Side-chain substitutions in a minibinder against gluconokinase

The target is gluconokinase, with the sequence MAEKAAQADAWGGYVPKRIVLMGVSGSGKSSIGRAFAPLVQACYFDGDSFHPQSNIDKMTEGAALKDEDRWPWLKKVGETLASGDRRVIVSCSALKRIYRDCIRDVAGSGVVFVYLSGNRELLASRMSSRSGHFMPEFLLDSQYADLQPPEKDETSITVDVILPIEIVIRNIYEKLQSMIRLSVNTALL

The starting minibinder has the sequence MTKKQRKLARKLAKRQAKKIKKKLKKTLSKKEAEKKVKEFLKNVKDYIKDGDQEILSFLIYFA

In silico complex, binder last:
């Protein structure tokens, strides 16, 4: 019981209710999300599961998605974040500002983006190291070209995923708690 | 991973293998590129076997 939560402290549950884990492939959105969600009593959803069938069909036929294809998907991400009373964590690459704006417009201004930051070489190495088999770094090129890290006016935190996952999770938790404390103080003003 | 996600990952990997081979042949011989593509497909297979959804995210964004 205590070791499942490893670095969680007695402050659990003191984080925002609507959280998006964002970043390029290989940044750990799924593994971090699955490990973090139980520590804060959140429901975890993989945002890729919300693609409409038309997007699935385009991808399997080899067609690239256009932004027109992404809006229904991103709207579903936002609706999922806004659903119910439970804390919700959704993984979604959300690489461009306009994608994050779409999610925010649907889910409300209370959504927080957690940017899982890592360099291209690190993340490509992690993708290939599972069995020593080849995974070319150029598969990430389009994602890094699209990547617009959260801007100062966005409600977000950034964590470095070069660190061990237990440390990354602690950093996410601490930064989200700090954000809540600051928001409460501002509201009192 | 769901059965639907595993099926999608396999389909995307086959589509992407053609694009990867074409890009690799810009700097590698045909034989070397084919070897690397086989290794890529083995890697994807391992991710699917382990149920690691990061591979699906990766395949979706490769263009």
């Amino acid at each position: 019981m205590a070791e499942k939560a490893a670095q969680a402290d007695a402050w659990g549950g003191y984080v925002p209710k609507r959280i998006v884990l964002m970043g390029v492939s290989g940044s750990g959105k799924s593994s971090i999300g699955r490990a973090f969600a139980p520590l804060v009593q959140a429901c975890y959803f993989d945002g890729d599961s919300f693609h409409p069938q038309s997007n699935i069909d385009k991808m399997t036929e080899g067609a690239a998605l256009k932004d027109e294809d992404r809006w229904p998907w991103l709207k579903k991400v936002g609706e999922t974040l806004a659903s119910g009373d439970r804390r919700v964590i959704v993984s979604c690459s959300a690489l461009k500002r306009i994608y994050r704006d779409c999610i925010r417009d649907v889910a409300g201004s209370g959504v927080v983006f957690v940017y899982l930051s890592g360099n291209r070489e690190l993340l490509a190495s992690r993708m290939s190291s599972r069995s020593g088999h080849f995974m070319p770094e150029f598969l990430l090129d389009s994602q890094y070209a699209d990547l617009q890290p959260p801007e100062k006016d966005e409600t977000s935190i950034t964590v470095d995923v070069i660190l061990p996952i237990e440390i990354v999770i602690r950093n996410i938790y601490e930064k989200l708690q700090s954000m809540i404390r600051l928001s409460v103080n501002t509201a009192l003003l | 991973m769901t059965k639907k996600q595993r099926k999608l990952a396999r389909k995307l990997a086959k589509r992407q293998a053609k694009k990867i081979k074409k890009k690799l042949k810009k700097t590698l011989s045909k034989k070397e590129a084919e070897k690397k593509v086989k290794e890529f497909l083995k890697n994807v297979k391992d991710y699917i076997k382990d149920g690691d959804q990061e591979i699906l995210s990766f395949l979706i964004y490769f263009a």

All structures and binding effects described here are computed, not measured.

The first design carries Ser57→Asp in the binder's third helix, where serine only grazes the target's Ser25, Lys29 and Asp48. The substitution is predicted to improve binding, and this design becomes the current lead. Aspartate hydrogen-bonds to Ser25 and forms a salt bridge with Lys29. These polar interactions apparently outweigh the cost of bringing a negative charge close to the target's Asp48.

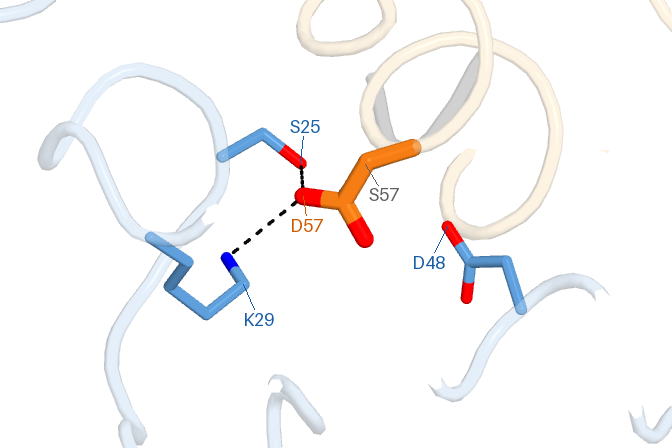
Ser57→Asp beside the target's Ser25, Lys29 and Asp48, with the old side chain in gray, the new one in orange and target residues in blue. The close-ups each come from a single predicted structure, whose polar contacts are dashed; the description keeps to bonds found in a majority of the models.

Ile20→Val shortens a side chain in the first helix that rests against the target's Pro136, Phe138 and Leu139. The change is predicted to be neutral and is not kept. Valine retains only the Pro136 contact, which suggests that isoleucine's extra reach contributes little here.

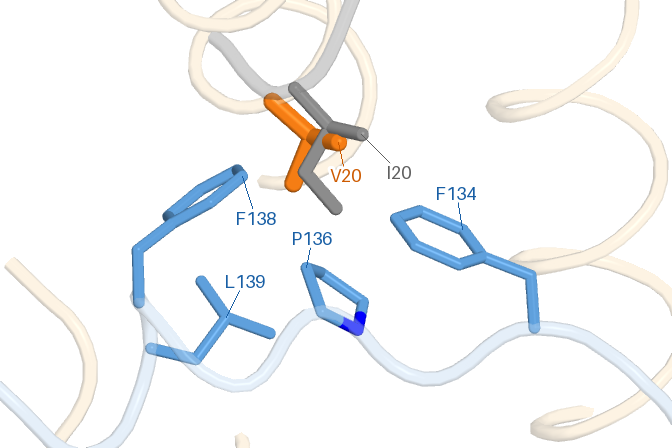
Ile20→Val near the target's Phe134, Pro136, Phe138 and Leu139.

The next design combines Lys42→Asn/Tyr61→Arg. Lys42, in the second helix, lies against the target's His133, while Tyr61, in the third, contacts Leu95 and Gln143 and hydrogen-bonds to Asp146. Computed binding goes down sharply, and the current lead stands. The binder can no longer be placed reliably, so its new contacts are unknown. A flexible, charged arginine may be a poor replacement for a ring beside Leu95, but the two substitutions cannot be judged separately.

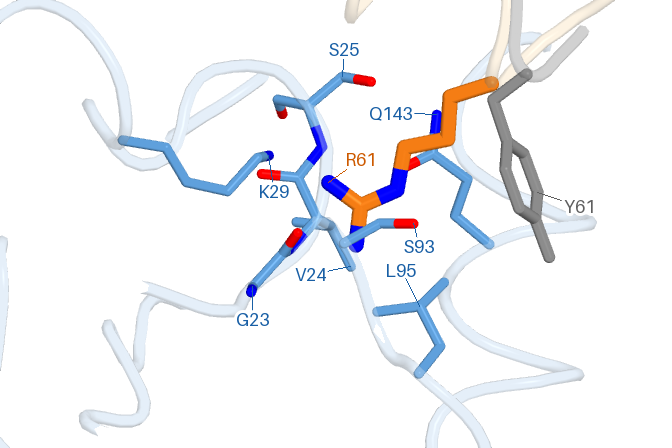
Tyr61→Arg laid onto the earlier design's pose, with target residues including Ser25, Lys29, Ser93, Leu95 and Gln143.

Ala63→Val enlarges the binder's C-terminal residue, which touches the target's Met59. Computed binding is essentially unchanged, and alanine stays. Valine meets the target's Ala64 instead, and the binder's Phe62 gains contact with Phe138, but its Arg15 and Tyr47 lose hydrogen bonds to the target backbone. Gains and losses may simply cancel.

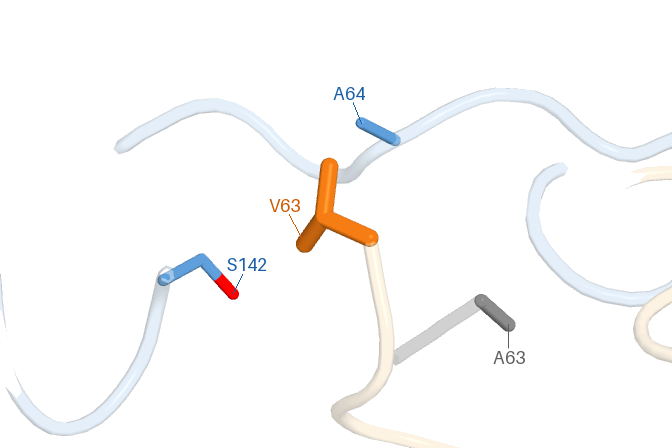
Ala63→Val near the target's Ala64 and Ser142, with the old binder laid onto the new pose.

Arg15→Ile/Gln53→Ala alters the first and third helices. Arg15 lies along the target's Thr60 and Glu61 and hydrogen-bonds to their backbone, whereas Gln53 has only marginal contact with Ser30, Arg34 and Asp46. The pair is predicted to be beneficial and is carried forward. Ile15 keeps the Thr60 contact, and Ala53 just brushes the target's Asp46. Elsewhere, the binder's Phe62 reaches Phe138, and its Glu54 shifts from Gly28 to Gly26, giving up backbone hydrogen bonds to Lys29 and Ser30. A compact nonpolar side chain may suit Thr60 at less cost in flexibility than arginine, although neither substitution is tested alone.

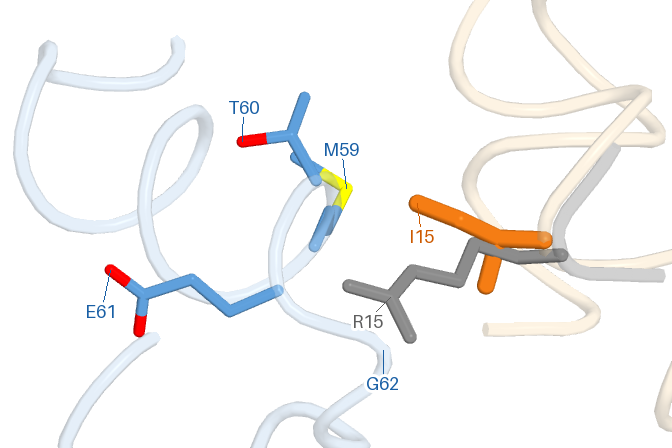
Arg15→Ile beside the target's Met59, Thr60, Glu61 and Gly62.

Ala63→Val is now made in this new background, where the binder's terminal alanine lightly touches the target's own Ala63 and Ala64. This time it is expected to help, and valine joins the current lead. Its only contact is a faint one with the target's Ser142, which does not explain the gain. The same substitution can evidently fare differently once other positions have changed.

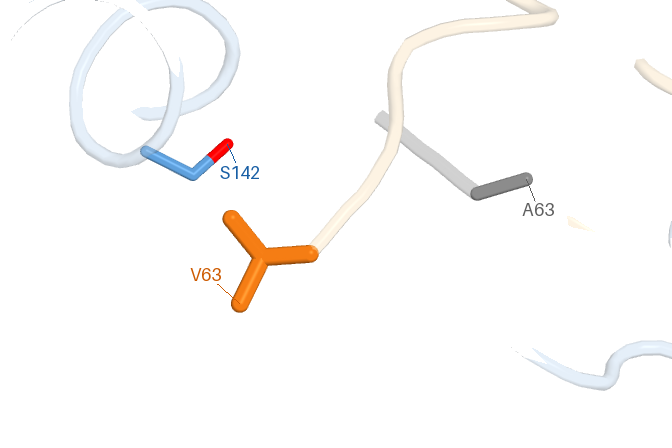
Ala63→Val near the target's Ser142, with the old binder laid onto the new pose.

Ile20→Val/Phe58→Ile/Phe62→Tyr changes three hydrophobic residues. Ile20 still meets the target's Pro136, Phe138 and Leu139. In the third helix, Phe58 lies against Ser25, Met127, Leu139 and Leu140, and Phe62 against Leu139. Computed binding goes up, and all three substitutions are adopted. Val20 contacts Pro136 and Phe138, Ile58 retains Ser25 and Met127, and Tyr62 spans Phe138 and Leu139, while the binder's Tyr47 loses touch with Met127. The smaller side chains may let the helices settle more comfortably around this nonpolar patch. Valine at 20 was predicted to be neutral earlier, but the background has changed, so credit belongs to the set.

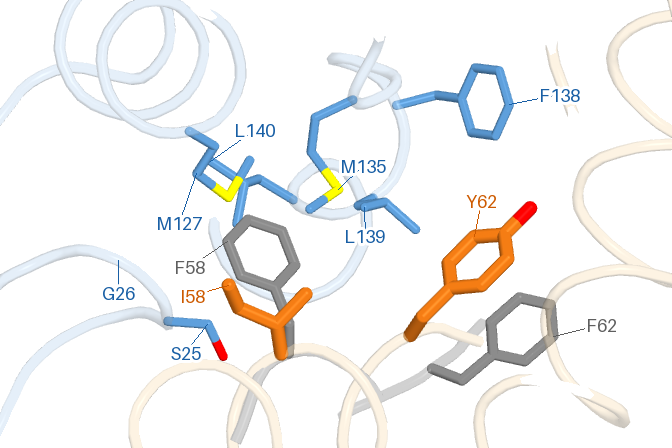
Phe58→Ile/Phe62→Tyr among target residues including Ser25, Met127, Met135, Phe138, Leu139 and Leu140.

Lys36→Gln removes a charge from the second helix, where lysine leans on the target's Phe134. No appreciable effect on binding is predicted, and the current lead is unchanged. Glutamine makes the same contact, so the ring probably needs only the aliphatic stem that both side chains offer.

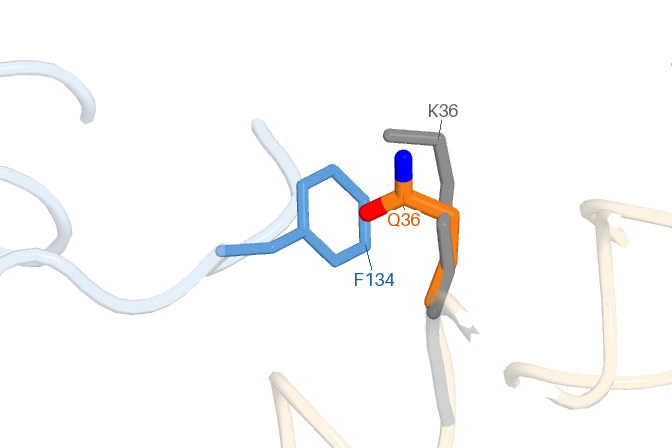
Lys36→Gln beside the target's Phe134.

Val20→Arg/Asp46→Glu/Ile58→Val involves all three helices. Val20 sits against the target's Pro136 and Phe138, Asp46 against Ser131, and Ile58 against Ser25 and Met127. The combination is predicted to be strongly deleterious and is discarded. No dependable binding arrangement emerges. Forcing arginine into a nonpolar contact is a plausible cause, though shortening residue 58 or lengthening residue 46 could also contribute.

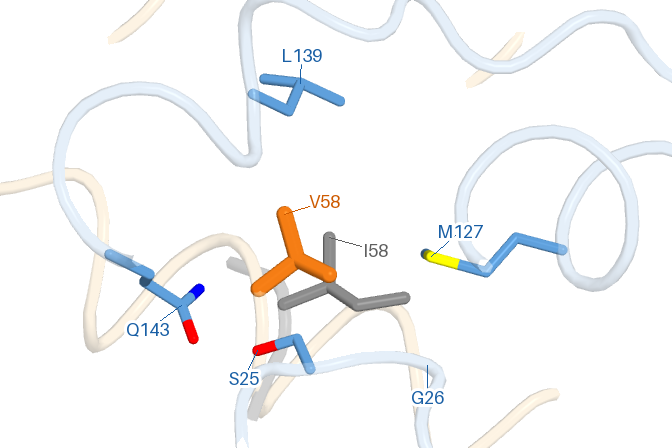
Ile58→Val with the target's Ser25, Gly26, Met127, Leu139 and Gln143.

Lys23→Glu reverses the charge of a first-helix residue lying against the target's Phe138. The substitution is expected neither to help nor to hurt, and lysine is retained. Glutamate preserves the contact, suggesting that here too the aromatic ring uses the side chain's methylene groups and is indifferent to its tip.

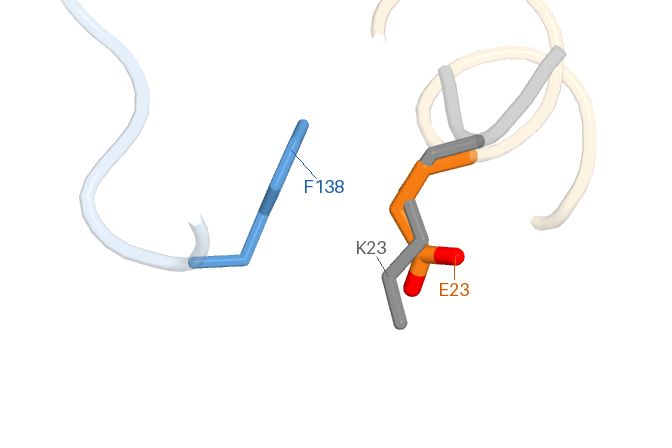
Lys23→Glu beside the target's Phe138.

Lys25→Glu makes the same reversal at a nearby binder position that has no persistent contact with the target. Computed binding stays about level, so the current lead remains. Glutamate likewise stays clear of the target, which probably explains the tolerance.

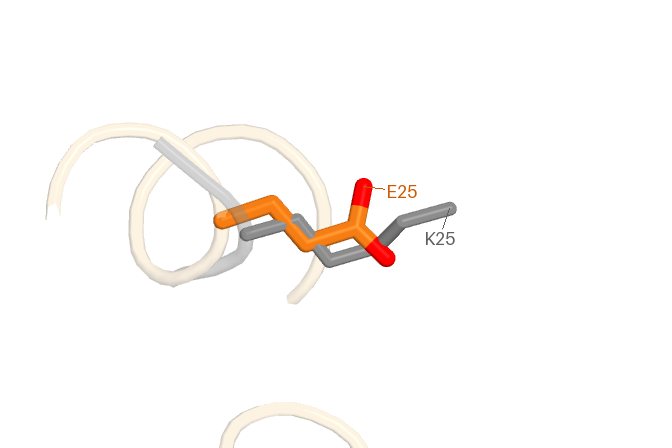
Lys25→Glu, with no target residue close enough to be drawn.

In Gln16→Val/Tyr47→Arg/Tyr61→His, the first-helix glutamine starts without a steady target contact. Tyr47, in the second helix, rests on the target's Arg130 and Met135, and Tyr61 now contacts Trp73 and Gln143 and hydrogen-bonds to Asp48 and His51. The set is predicted to improve binding and becomes the current lead. Val16 grazes Leu139, Arg47 hydrogen-bonds to the Met127 backbone while lying against the like-charged Arg130, and His61 hydrogen-bonds to Ser93 and keeps Gln143. The binder's Ile15, Ile58 and Val63 gain contacts with Gly62, Leu139 and Met59, respectively, although its Asp50 loses a salt bridge to Arg130 and its Asn43 a hydrogen bond to Met127. A smaller polar ring at 61 may allow closer seating, but its share of the gain is not isolated.

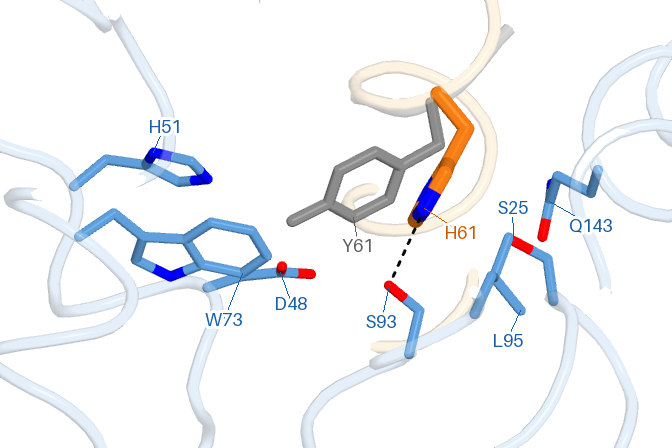
Tyr61→His among target residues including Asp48, His51, Trp73, Ser93, Leu95 and Gln143.

Arg47→Met/Ile60→Met replaces that arginine, with its links to the target's Met127 and Arg130, and a third-helix isoleucine that touches Asp48 and Met59. The predicted effect is neutral, and neither substitution is kept. Met47 only skims Arg130 and Met135, Met60 adds His51 to the existing contacts, and the binder's Glu39 loses its hydrogen bond to His133. Relief of charge repulsion and the added contact may offset the lost hydrogen bonds.

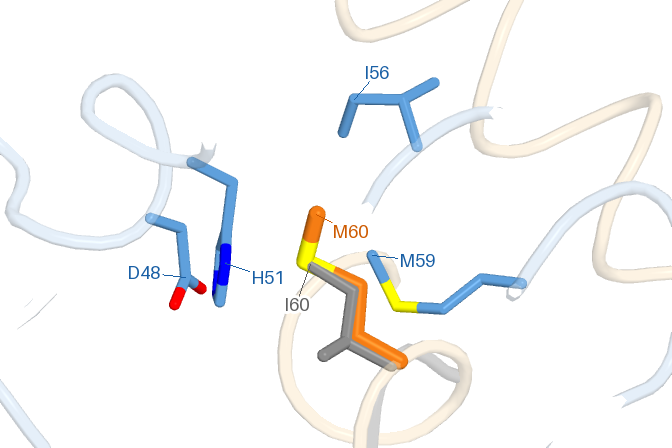
Ile60→Met beside the target's Asp48, His51, Ile56 and Met59.

Another design carries Asn43→Ser/Ile55→Lys/Asp57→Arg. Asn43, in the second helix, hydrogen-bonds to the target's Ser131 and the His133 backbone and touches Met135. Ile55, in the third, is at the fringe of Met135, and Asp57 engages Ser25 and Lys29. These changes are predicted to impair binding severely and are rejected. The model finds no convincing placement for the binder. Arginine at 57 would turn attraction to Lys29 into repulsion, and serine may be too short to replace asparagine's hydrogen bonds, but any of the three could be responsible.

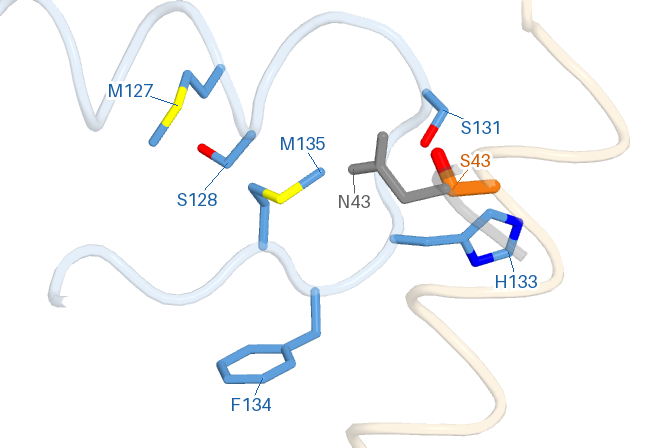
Asn43→Ser laid onto the earlier design's pose, with target residues including Met127, Ser131, His133 and Met135.

Val20→Ile/Leu24→Ala/His61→Phe acts on the first and third helices. Val20 contacts the target's Pro136 and Phe138, Leu24 bridges Phe134 and Phe138, and His61 meets Ser93 and Gln143. Computed binding goes down steeply, leaving the current lead in place. Ile20 keeps both contacts, but Ala24 no longer reaches the target. Phe61 lies against Leu95 and Gln143 without the Ser93 hydrogen bond, and the binder's Glu39 again loses its bond to His133. Since isoleucine and valine behaved alike at 20 before, the changes at 24 and 61 are the likelier causes.

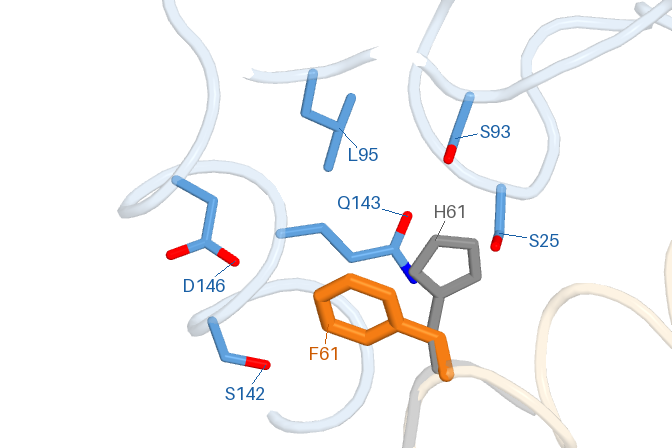
His61→Phe near target residues including Ser93, Leu95, Gln143 and Asp146.

The best design overall is the one produced by Gln16→Val/Tyr47→Arg/Tyr61→His. It also carries Ile15, Val20, Ala53, Asp57, Ile58, Tyr62 and Val63, and is predicted to bind far better than the starting minibinder, with a confidently modelled interface. Its sequence is MTKKQRKLARKLAKIVAKKVKKKLKKTLSKKEAEKKVKEFLKNVKDRIKDGDAEILDILIHYV

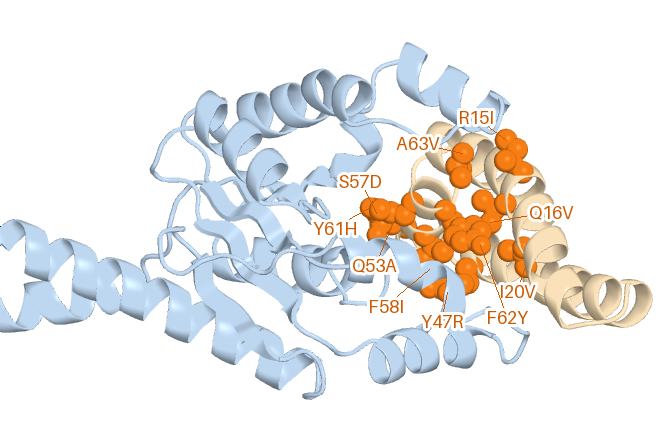
The final complex, with the target in pale blue, the binder in pale orange and side chains that differ from the start as orange spheres.

The predictions favor a binder that covers the target's nonpolar stretch from Phe134 to Leu139, using valine or isoleucine at 20, leucine at 24, isoleucine at 58 and aromatic rings at 40 and 62. Nonpolar residues at 12, 15, 60 and 63 cover a second patch around the target's Met59 and Thr60. Among polar contacts, the clearest preference is for aspartate at 57, facing Ser25 and Lys29. Asn43 beside Ser131 and His133, His61 beside Ser93, and the acidic Asp52 and Glu54 beside Arg130 complete the modelled network. Binder positions 23, 25 and 36 tolerate changes of charge. The predictions disfavor arginine at 20, 57 or 61, shortening at 24 or 43, and a purely nonpolar ring at 61, although each of these warnings comes from a design with several substitutions.